The target is the DNA binding domain-containing protein annotated as a methylated-DNA-[protein]-cysteine S-methyltransferase in Crenobacter cavernae, possibly a single domain of it: MTLPNDFTARLAAQLAAVPEGRVVSYGQLSELAGRPRHARHVGQWLKHLPEASGLPWQRVVASDGTIPERGEGRADWQRMLLEEEGVPFKRDGRVDMTLARWIPEG

The starting binder is a nanobody, numbered sequentially rather than by an antibody scheme: EVQLVESGGGLVQAGGSLRLFCAASGFTLSDVITAWLRQAPGKRREWVALINRGGSTSYADSVKDRFTISRDNAKNTVSLQMNSLKPEDTAIYFCARDGGNDEILWGQGTQVTVSS

Structure prediction before any mutation:
């Protein structure tokens, strides 16, 4: 199933707006793009996102701060990018969402 | 074929220096972010240094001012100069790049052992 073009355009616009050092959850990005409860579709869209897009895909994590293990070291790579941005982590390896979650200005 | 091959690992005494190399084939390193990560026994893999497409560099706090990442675009290689080595730098060092489409390309790693 392909996502509607207008939803994916809104996803890209919202993701591009996430500042360095901040993160959003899959569900939050879904809501910001106008389709609440589409977190799974956001995840599928991110999996197919070309690196050449320049979009900060690393800034999307689970709502509890978990970076899902996807094999091939992708979680380690995402963690590296976020640590380089100064994103705070808890001792258990999750992003500290209390400190890092982006709260866009209305 | 797309691959990364690390070399230059070995045994070195504390306080010494070592230079690691990462040779890329099948793609151009200046088109991607390339990084060195390392894994010590029983620990998770941690980042060491990265170099962006434009050549800007960043380092983990534990290696800052001791390690230098650089890229040779003509040879399509990335290197890691490691100075003032400590026993805690002992690890397998991996070269990696972001391939897009949920794909990270990793080398097989090269062992660095720092003895006291």
């Amino acid at each position: 199933m392909t996502l509607p073009n207008d939803f994916t355009a809104r996803l890209a616009a919202q993701l591009a707006a996430v500042p360095e050092g901040r993160v959003v959850s899959y569900g939050q990005l879904s809501e910001l793009a106008g389709r609440p409860r589409h977190a799974r579709h956001v995840g599928q869209w991110l999996k197919h996102l070309p690196e050449a897009s320049g979009l900060p895909w690393q800034r999307v994590v689970a709502s509890d701060g978990t970076i899902p293990e996807r094999g091939e070291g992708r979680a380690d790579w995402q963690r590296m990018l976020l640590e380089e941005e100064g994103v705070p982590f808890k001792r258990d390896g999750r992003v500290d969402m209390t400190l890092a979650r982006w709260i866009p200005e209305g | 074929e797309v691959q990364l091959v690390e070399s230059g690992g070995g045994l070195v005494q504390a306080g010494g220096s070592l230079r690691l190399f990462c040779a890329a084939s099948g793609f151009t390193l200046s088109d991607v972010i390339t990084a060195w990560l390392r894994q010590a026994p029983g620990k998770r893999r941690e980042w060491v240094a990265l170099i962006n497409r434009g050549g800007s560099t960043s380092y983990a706090d534990s290696v800052k001012d001791r390690f230098t990442i650089s890229r040779d675009n003509a040879k399509n290689t990335v290197s890691l100069q490691m100075n003032s080595l400590k026993p805690e730098d002992t690890a397998i060092y991996f070269c990696a790049r972001d391939g897009g489409n949920d794909e990270i390309l990793w080398g097989q790693g090269t062992q660095v052992t720092v003895s006291s």

The site centers on a target helix bearing hydrophobic Trp77 and Met80 among charged Arg74, Asp76, Arg79, Glu83 and Glu84, with Glu51 in a nearby loop. All structures and binding outcomes here come from computation, not experiment. Edits always name binder residues, and each trial starts from the best design so far.

Problem: Binder Ile33 (CDR1) and Asp98 (CDR3) rest against target Trp77, binder Ser58 (CDR2) hydrogen-bonds to target Glu84, and binder Asp31 has no steady partner. What does p.Asp31Met/p.Ile33Trp/p.Ser58Leu/p.Asp98Ser do?

Solution: It ranks far lower. No reliable binding pose emerges, and no single edit can be blamed.

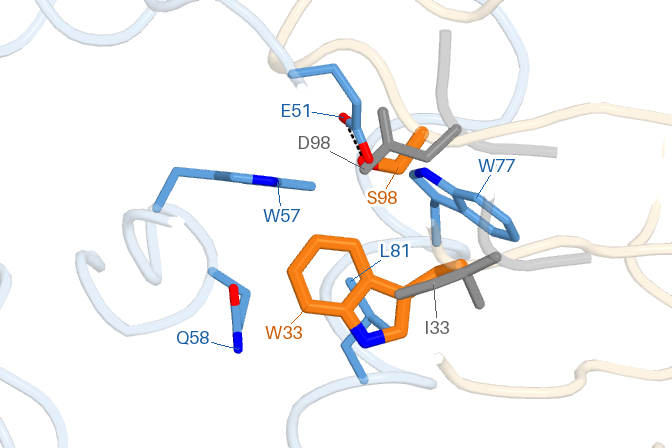
Edits p.Asp98Ser/p.Ile33Trp near target Glu51 and Trp77, with old side chains gray, new ones orange and target residues blue. Throughout, dashed lines are the polar contacts of just the one model drawn; the description keeps to bonds found in a majority of the models.

Problem: In CDR3, Ala96, Asp98 and Ile104 all contact target Trp77, while binder Glu103 grazes target Glu72 and Arg74. How does p.Ala96Leu/p.Asp98Gly/p.Glu103Met/p.Ile104Thr fare?

Solution: Predicted binding is much weaker, and the pose is uncertain. Reshaping so much around target Trp77 may spoil the fit.

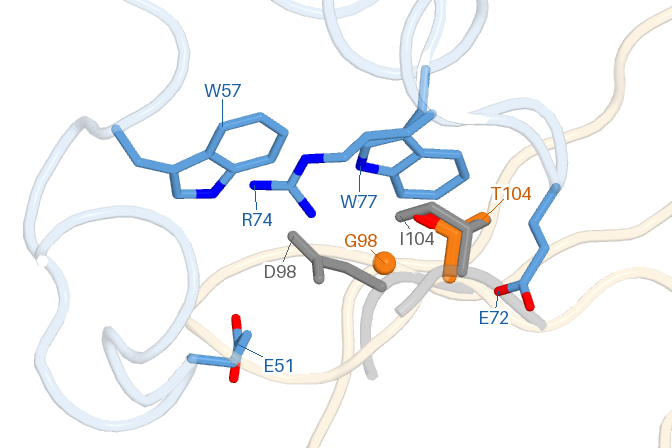
Edits p.Ile104Thr/p.Asp98Gly near target Arg74 and Trp77.

Problem: Binder Ile33 and Asp98 meet target Trp77, Gly99 skims target Glu51, and Asp102 forms a salt bridge with target Arg74. What follows from p.Ile33Phe/p.Asp98Trp/p.Gly99Lys/p.Asp102Trp?

Solution: The set is computed to be strongly unfavorable. It yields no dependable pose, perhaps because every replacement adds bulk.

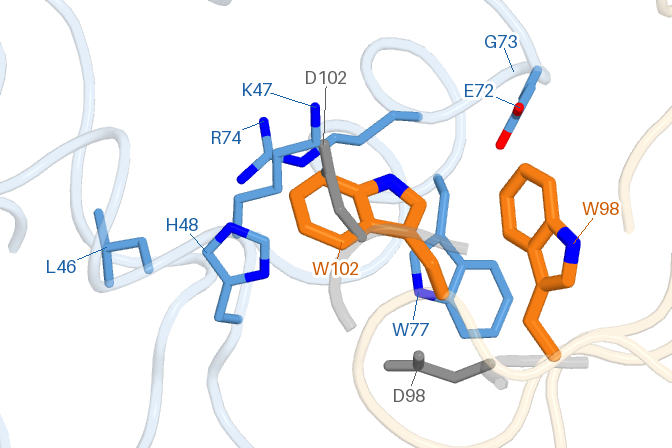
Edits p.Asp102Trp/p.Asp98Trp near target Lys47, Arg74 and Trp77.

Problem: Binder Ile33 lies against target Trp77. What does p.Ile33His do alone?

Solution: It is predicted to weaken binding. Histidine hardly reaches the ring, and binder Trp47 loses its hydrogen bond to target Glu83. A polar side chain probably covers this hydrophobic spot less well.

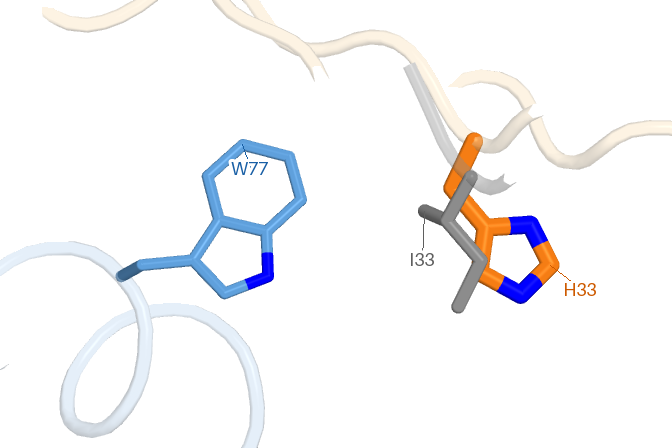
Edit p.Ile33His beside target Trp77.

Problem: Binder Glu103 only brushes target Glu72 and Arg74. Does removing its charge with p.Glu103Gln matter?

Solution: The rank is about the same, and the edit is not kept. Glutamine finds no steady partner, suggesting a peripheral position.

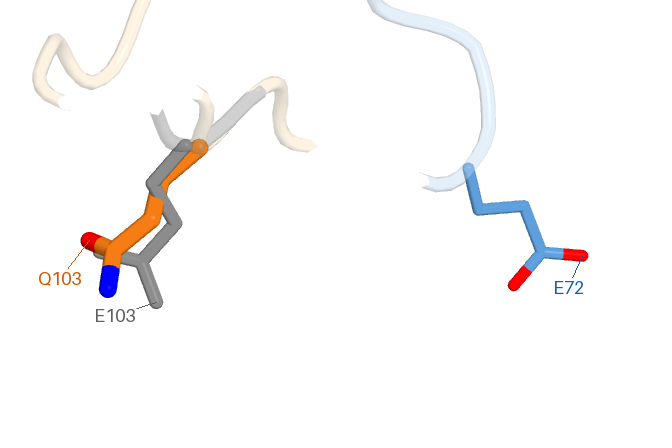
Edit p.Glu103Gln with target Glu72.

Problem: Binder Ile33 and Ile104 touch target Trp77, binder Asp102 and Ile104 touch target Arg74, and CDR2 Gly54 has no lasting contact. How does p.Ile33Met/p.Gly54Glu/p.Asp102Gly/p.Ile104Ala fare?

Solution: It is predicted to be tolerated, without displacing the starting design. Binder Met33 reaches target Trp77 and Leu81, and binder Trp106 gains target Asp76. These contacts may offset the lost salt bridges to target Arg74 and Glu51.

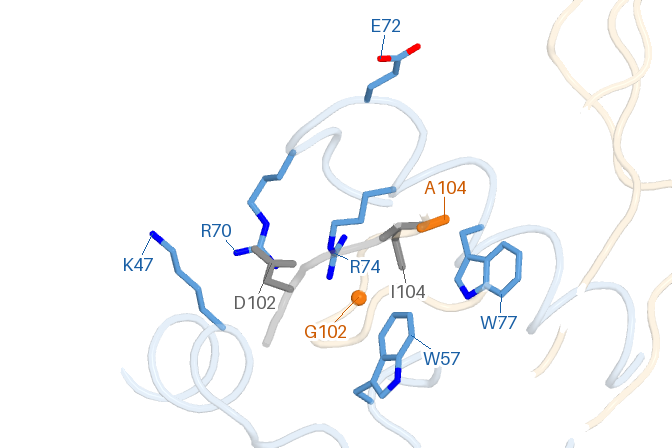
Edits p.Ile104Ala/p.Asp102Gly near target Arg74 and Trp77.

Problem: CDR2 Arg53 pairs with target Glu51, and CDR3 Asn101 shares a backbone hydrogen bond with target Leu49. Binder Glu103 grazes target Arg74, and binder Ile104 meets target Arg74 and Trp77. What about p.Arg53Asn/p.Asn101Val/p.Glu103Asp/p.Ile104Ala?

Solution: This variant ranks far lower. Without a trustworthy pose, contacts cannot explain why.

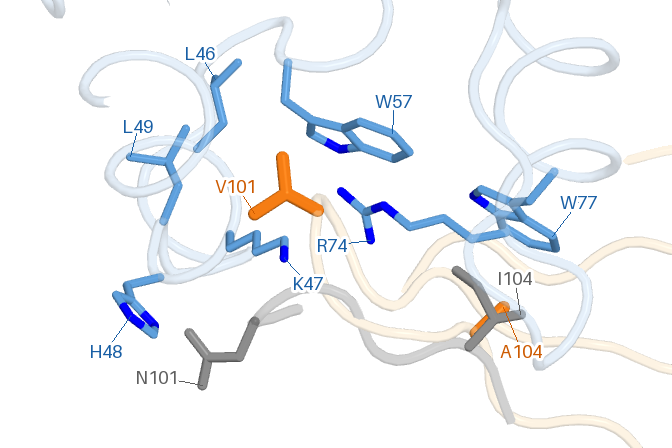
Edits p.Asn101Val/p.Ile104Ala near target Leu49 and Trp77.

Problem: CDR1 Ala35 sits against target Trp77 and Met80. What happens with p.Ala35Tyr?

Solution: The edit is predicted to be severely damaging. The binder can no longer be placed reliably, probably because a space that suits a methyl group cannot hold an aromatic ring.

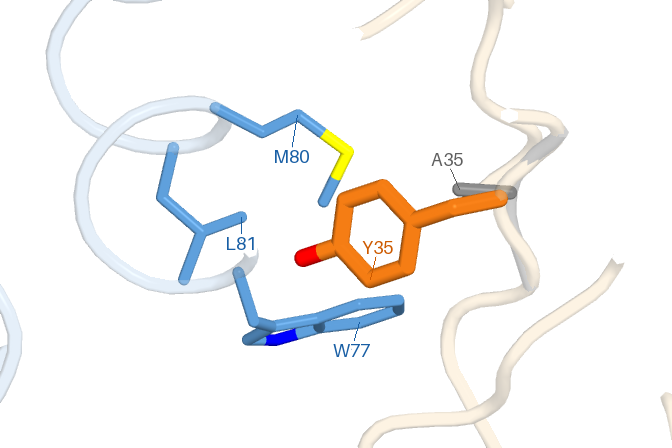
Edit p.Ala35Tyr near target Trp77, Met80 and Leu81.

Problem: CDR2 Asn52 makes no steady contact with the target. What does p.Asn52Lys do?

Solution: Predicted binding is stronger, and the edit is carried forward. Lysine forms a salt bridge with target Glu84, while framework Leu37 gains contact with target Trp77. The longer, positive side chain likely reaches an acid that asparagine could not.

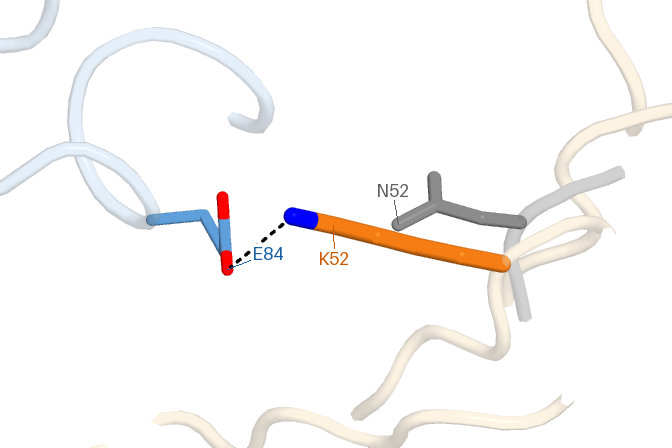
Edit p.Asn52Lys with target Glu84.

Problem: Binder Asp102 forms a salt bridge with target Arg74. How does p.Asp102Gly fare alone?

Solution: Predicted binding is essentially unchanged, so aspartate stays. Glycine only grazes the arginine. The bridge seems to add little, perhaps because pairing charges also costs them contact with water.

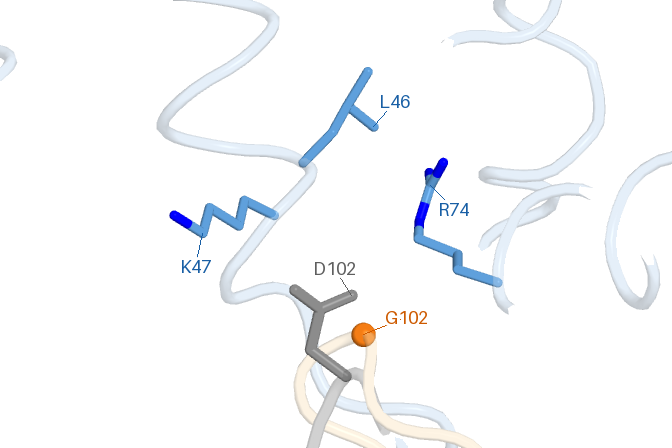
Edit p.Asp102Gly near target Lys47 and Arg74.

Problem: Binder Ala35 and Leu50 contact target Met80, binder Arg53 now just skims target Glu51, and binder Asp102 pairs with target Arg74. What follows from p.Ala35Tyr/p.Leu50Trp/p.Arg53Met/p.Asp102Tyr?

Solution: It is computed to be highly unfavorable, with no credible pose. Binder Tyr35 had that effect alone, so the other edits cannot be judged.

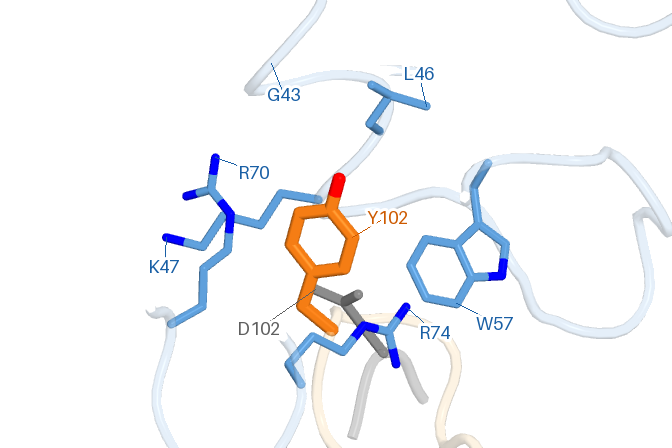
Edit p.Asp102Tyr near target Lys47, Trp57 and Arg74.

Problem: Binder Arg53 and Gly100 brush target Glu51, while binder Asp102 and Ile104 meet target Arg74 and Trp77, respectively. What about p.Arg53Lys/p.Gly100Tyr/p.Asp102Gln/p.Ile104Tyr?

Solution: The design ranks far lower. Yet binder Tyr100 nestles into the target loop, hydrogen-bonding to its Ser53 and Leu55, and binder Tyr104 engages target Gly73 and Arg74 instead of Trp77. Leaving that ring may cost something, but the contacts do not explain so large a drop.

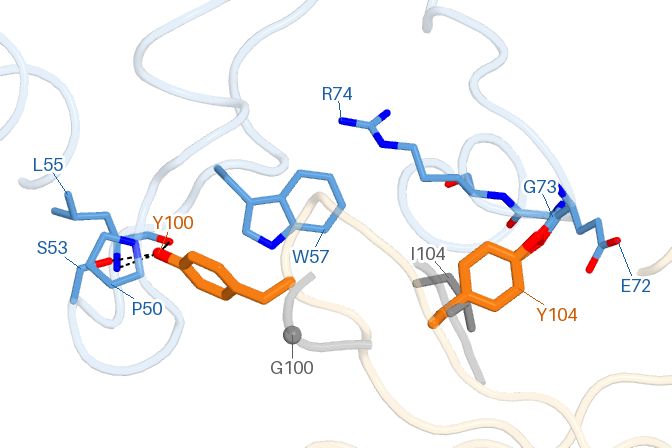
Edits p.Gly100Tyr/p.Ile104Tyr near target Ser53, Leu55, Arg74 and Trp77.

Problem: Binder Leu50 and Ser58 touch target Glu84, and binder Asp98 and Ile104 touch target Trp77. What does p.Leu50Arg/p.Ser58Asn/p.Asp98Asn/p.Ile104Trp do?

Solution: It is predicted to weaken binding greatly, and the pose is unresolved. A charge beside target Met80 or extra bulk beside Trp77 could be responsible, but neither is isolated.

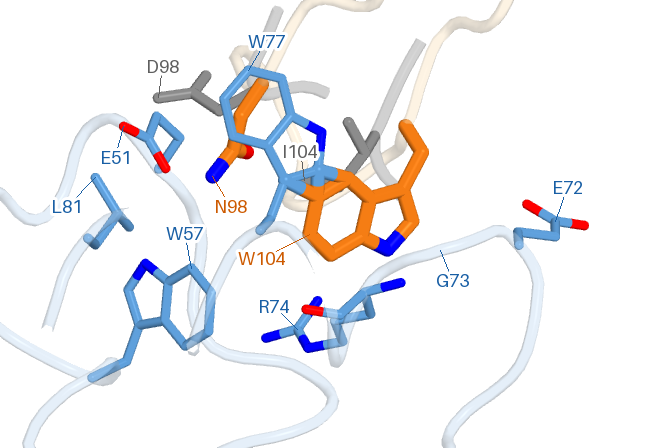
Edits p.Ile104Trp/p.Asp98Asn near target Glu51 and Trp77.

Problem: Binder Asp98 rests on target Trp77, close to target Glu51. How does p.Asp98Gly fare alone?

Solution: It ranks higher and joins the best design so far. Glycine scarcely meets target Trp77, and binder Leu37 loses that contact, so relief of repulsion from target Glu51 is a plausible cause. Earlier sets that removed this acid, one with this very edit, presumably suffered from their other changes.

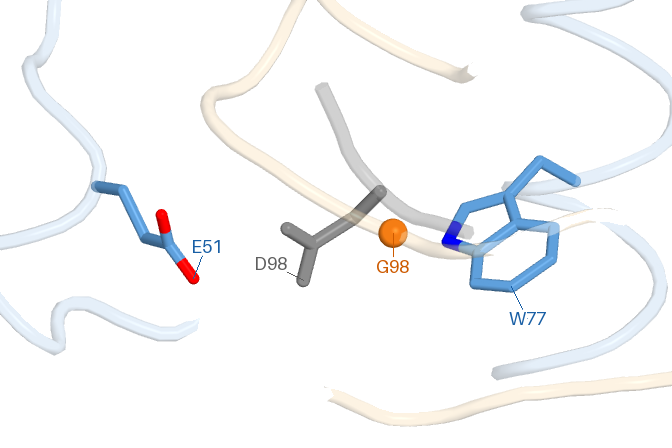
Edit p.Asp98Gly near target Glu51 and Trp77.

Problem: Binder Asp102 now only brushes target Lys47. What does p.Asp102Gly do in this setting?

Solution: It is again predicted to be tolerated, and is not adopted. Glycine skims target Trp57 and Arg74. Binder Asn101 trades target Leu46 and Trp57 for Glu51, and binder Arg53 loses a salt bridge it had regained, apparently at little net cost.

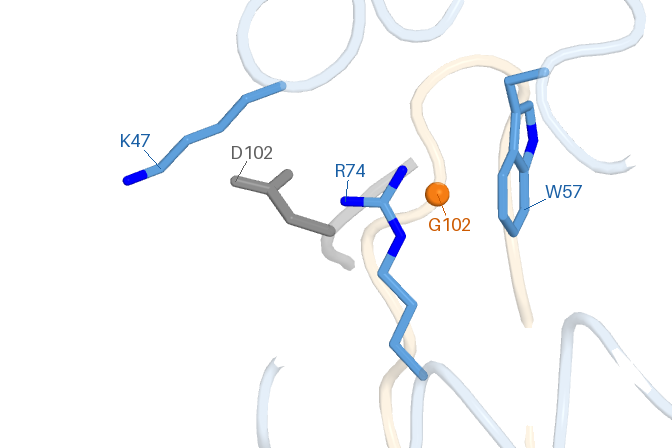
Edit p.Asp102Gly near target Lys47, Trp57 and Arg74.

Problem: In CDR3, Ala96 contacts target Trp77, Arg97 grazes it, Gly99 skims target Glu51, and Asn101 hydrogen-bonds to target Leu46 and Arg74. What about p.Ala96Ile/p.Arg97Trp/p.Gly99His/p.Asn101Trp?

Solution: Predicted binding is far weaker. Binder Trp101 spreads across target Tyr26, Leu46, Lys47, Trp57 and Arg74, but binder Ala35 loses target Trp77. The added bulk may disturb the central fit.

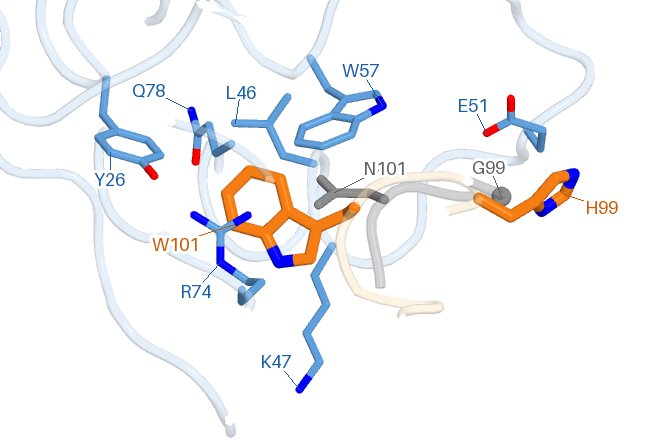
Edits p.Asn101Trp/p.Gly99His near target Tyr26, Glu51 and Trp57.

Problem: Binder Lys52 and Ser58 hold target Glu84, binder Arg53 pairs with target Glu51, and binder Ile104 meets target Trp77. What follows from p.Lys52Asn/p.Arg53Lys/p.Ser58Thr/p.Ile104Gly?

Solution: The set is predicted to be very damaging and gives no reliable pose. Undoing the favorable lysine probably contributes, as may stripping a hydrophobic side chain from target Trp77.

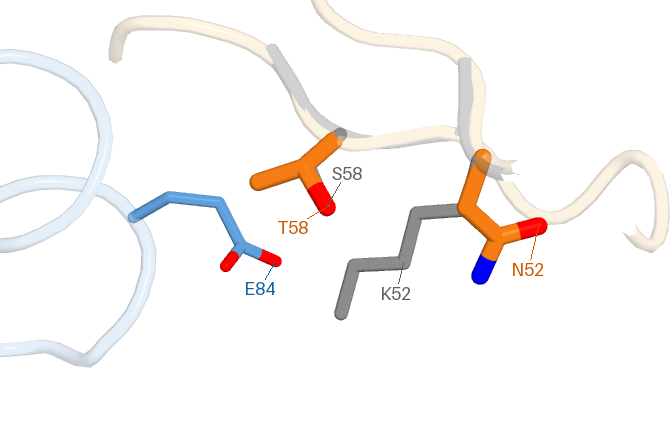
Edits p.Ser58Thr/p.Lys52Asn with target Glu84.

Problem: Binder Gly99 lightly touches target Glu51. What does p.Gly99Ala do?

Solution: It is computed to be neutral, so glycine stays. The contact remains faint, suggesting that the methyl group fits but adds little.

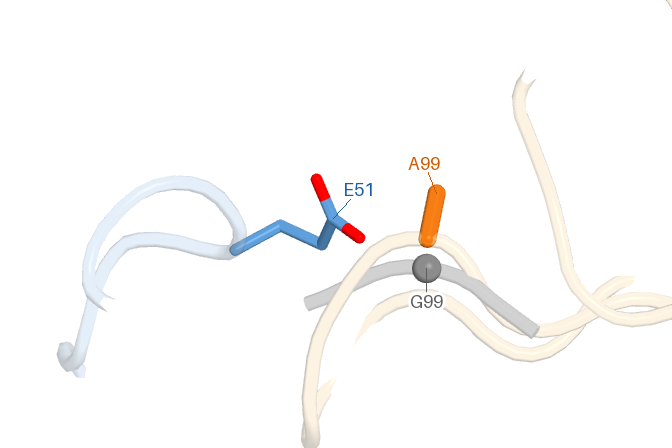
Edit p.Gly99Ala with target Glu51.

Problem: CDR1 Thr34 has no steady partner, binder Gly99 and Asp102 graze target Glu51 and Lys47, respectively, and binder Ile104 contacts target Trp77. How does p.Thr34Ser/p.Gly99Ala/p.Asp102Gly/p.Ile104Val fare?

Solution: The set is predicted to be advantageous and is kept. Binder Val104 retains target Trp77, which binder Ser34 brushes, and binder Ala99 settles against target Glu51. The backbone of binder Gly100 gains hydrogen bonds to target Glu51 and Trp57, and binder Asn101 switches from target Leu46 to Leu49, although binder Arg53 loses its salt bridge. CDR3 may seat better, but no single edit can take the credit.

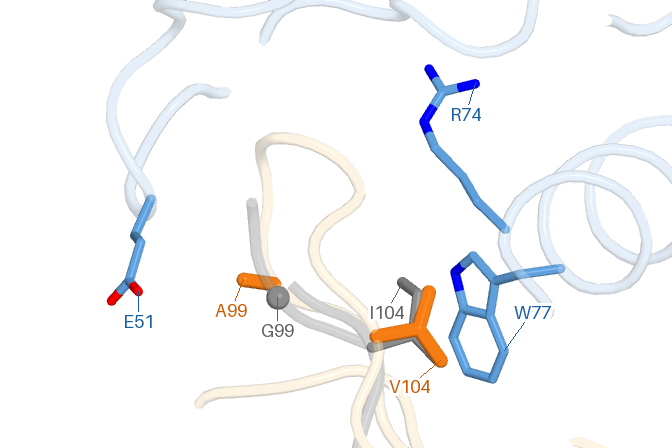
Edits p.Ile104Val/p.Gly99Ala near target Glu51, Arg74 and Trp77.

The overall best design carries p.Thr34Ser/p.Asn52Lys/p.Asp98Gly/p.Gly99Ala/p.Asp102Gly/p.Ile104Val, ranks far higher than the start, and has a confidently predicted interface: EVQLVESGGGLVQAGGSLRLFCAASGFTLSDVISAWLRQAPGKRREWVALIKRGGSTSYADSVKDRFTISRDNAKNTVSLQMNSLKPEDTAIYFCARGAGNGEVLWGQGTQVTVSS

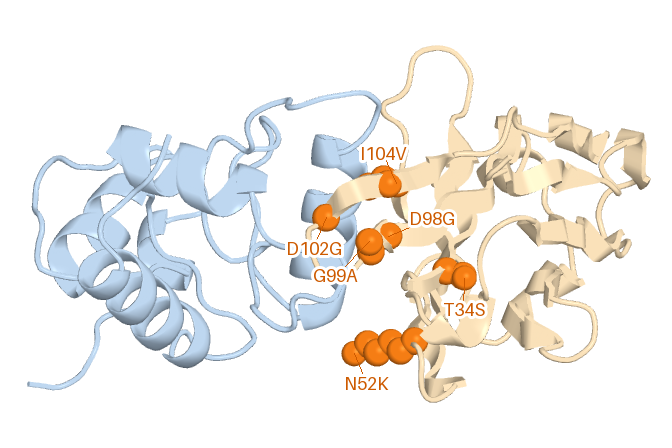
The whole final complex, with the target pale blue, the binder pale orange and side chains that differ from the start as orange spheres.

The predictions favor a close hydrophobic fit around target Trp77 and Met80, supplied by binder Ile33, Ala35, Leu37, Trp47, Leu50, Ala96 and Val104. Single edits argue for keeping position 35 small and position 33 nonpolar. Around this core, they favor complementing the target's acids: binder Lys52 and Ser58 engage target Glu84, the unedited framework Arg45 pairs with target Asp76, and glycine is preferred to aspartate at binder position 98, near target Glu51.

In CDR3, the predictions favor small residues at 98 to 100, which appear to let the backbone hydrogen-bond to the target loop, while the charges at 102 and 103 each seem dispensable. They disfavor tyrosine at binder position 35, histidine at 33, and combinations that load CDR3 with large aromatic side chains, even when these make new contacts.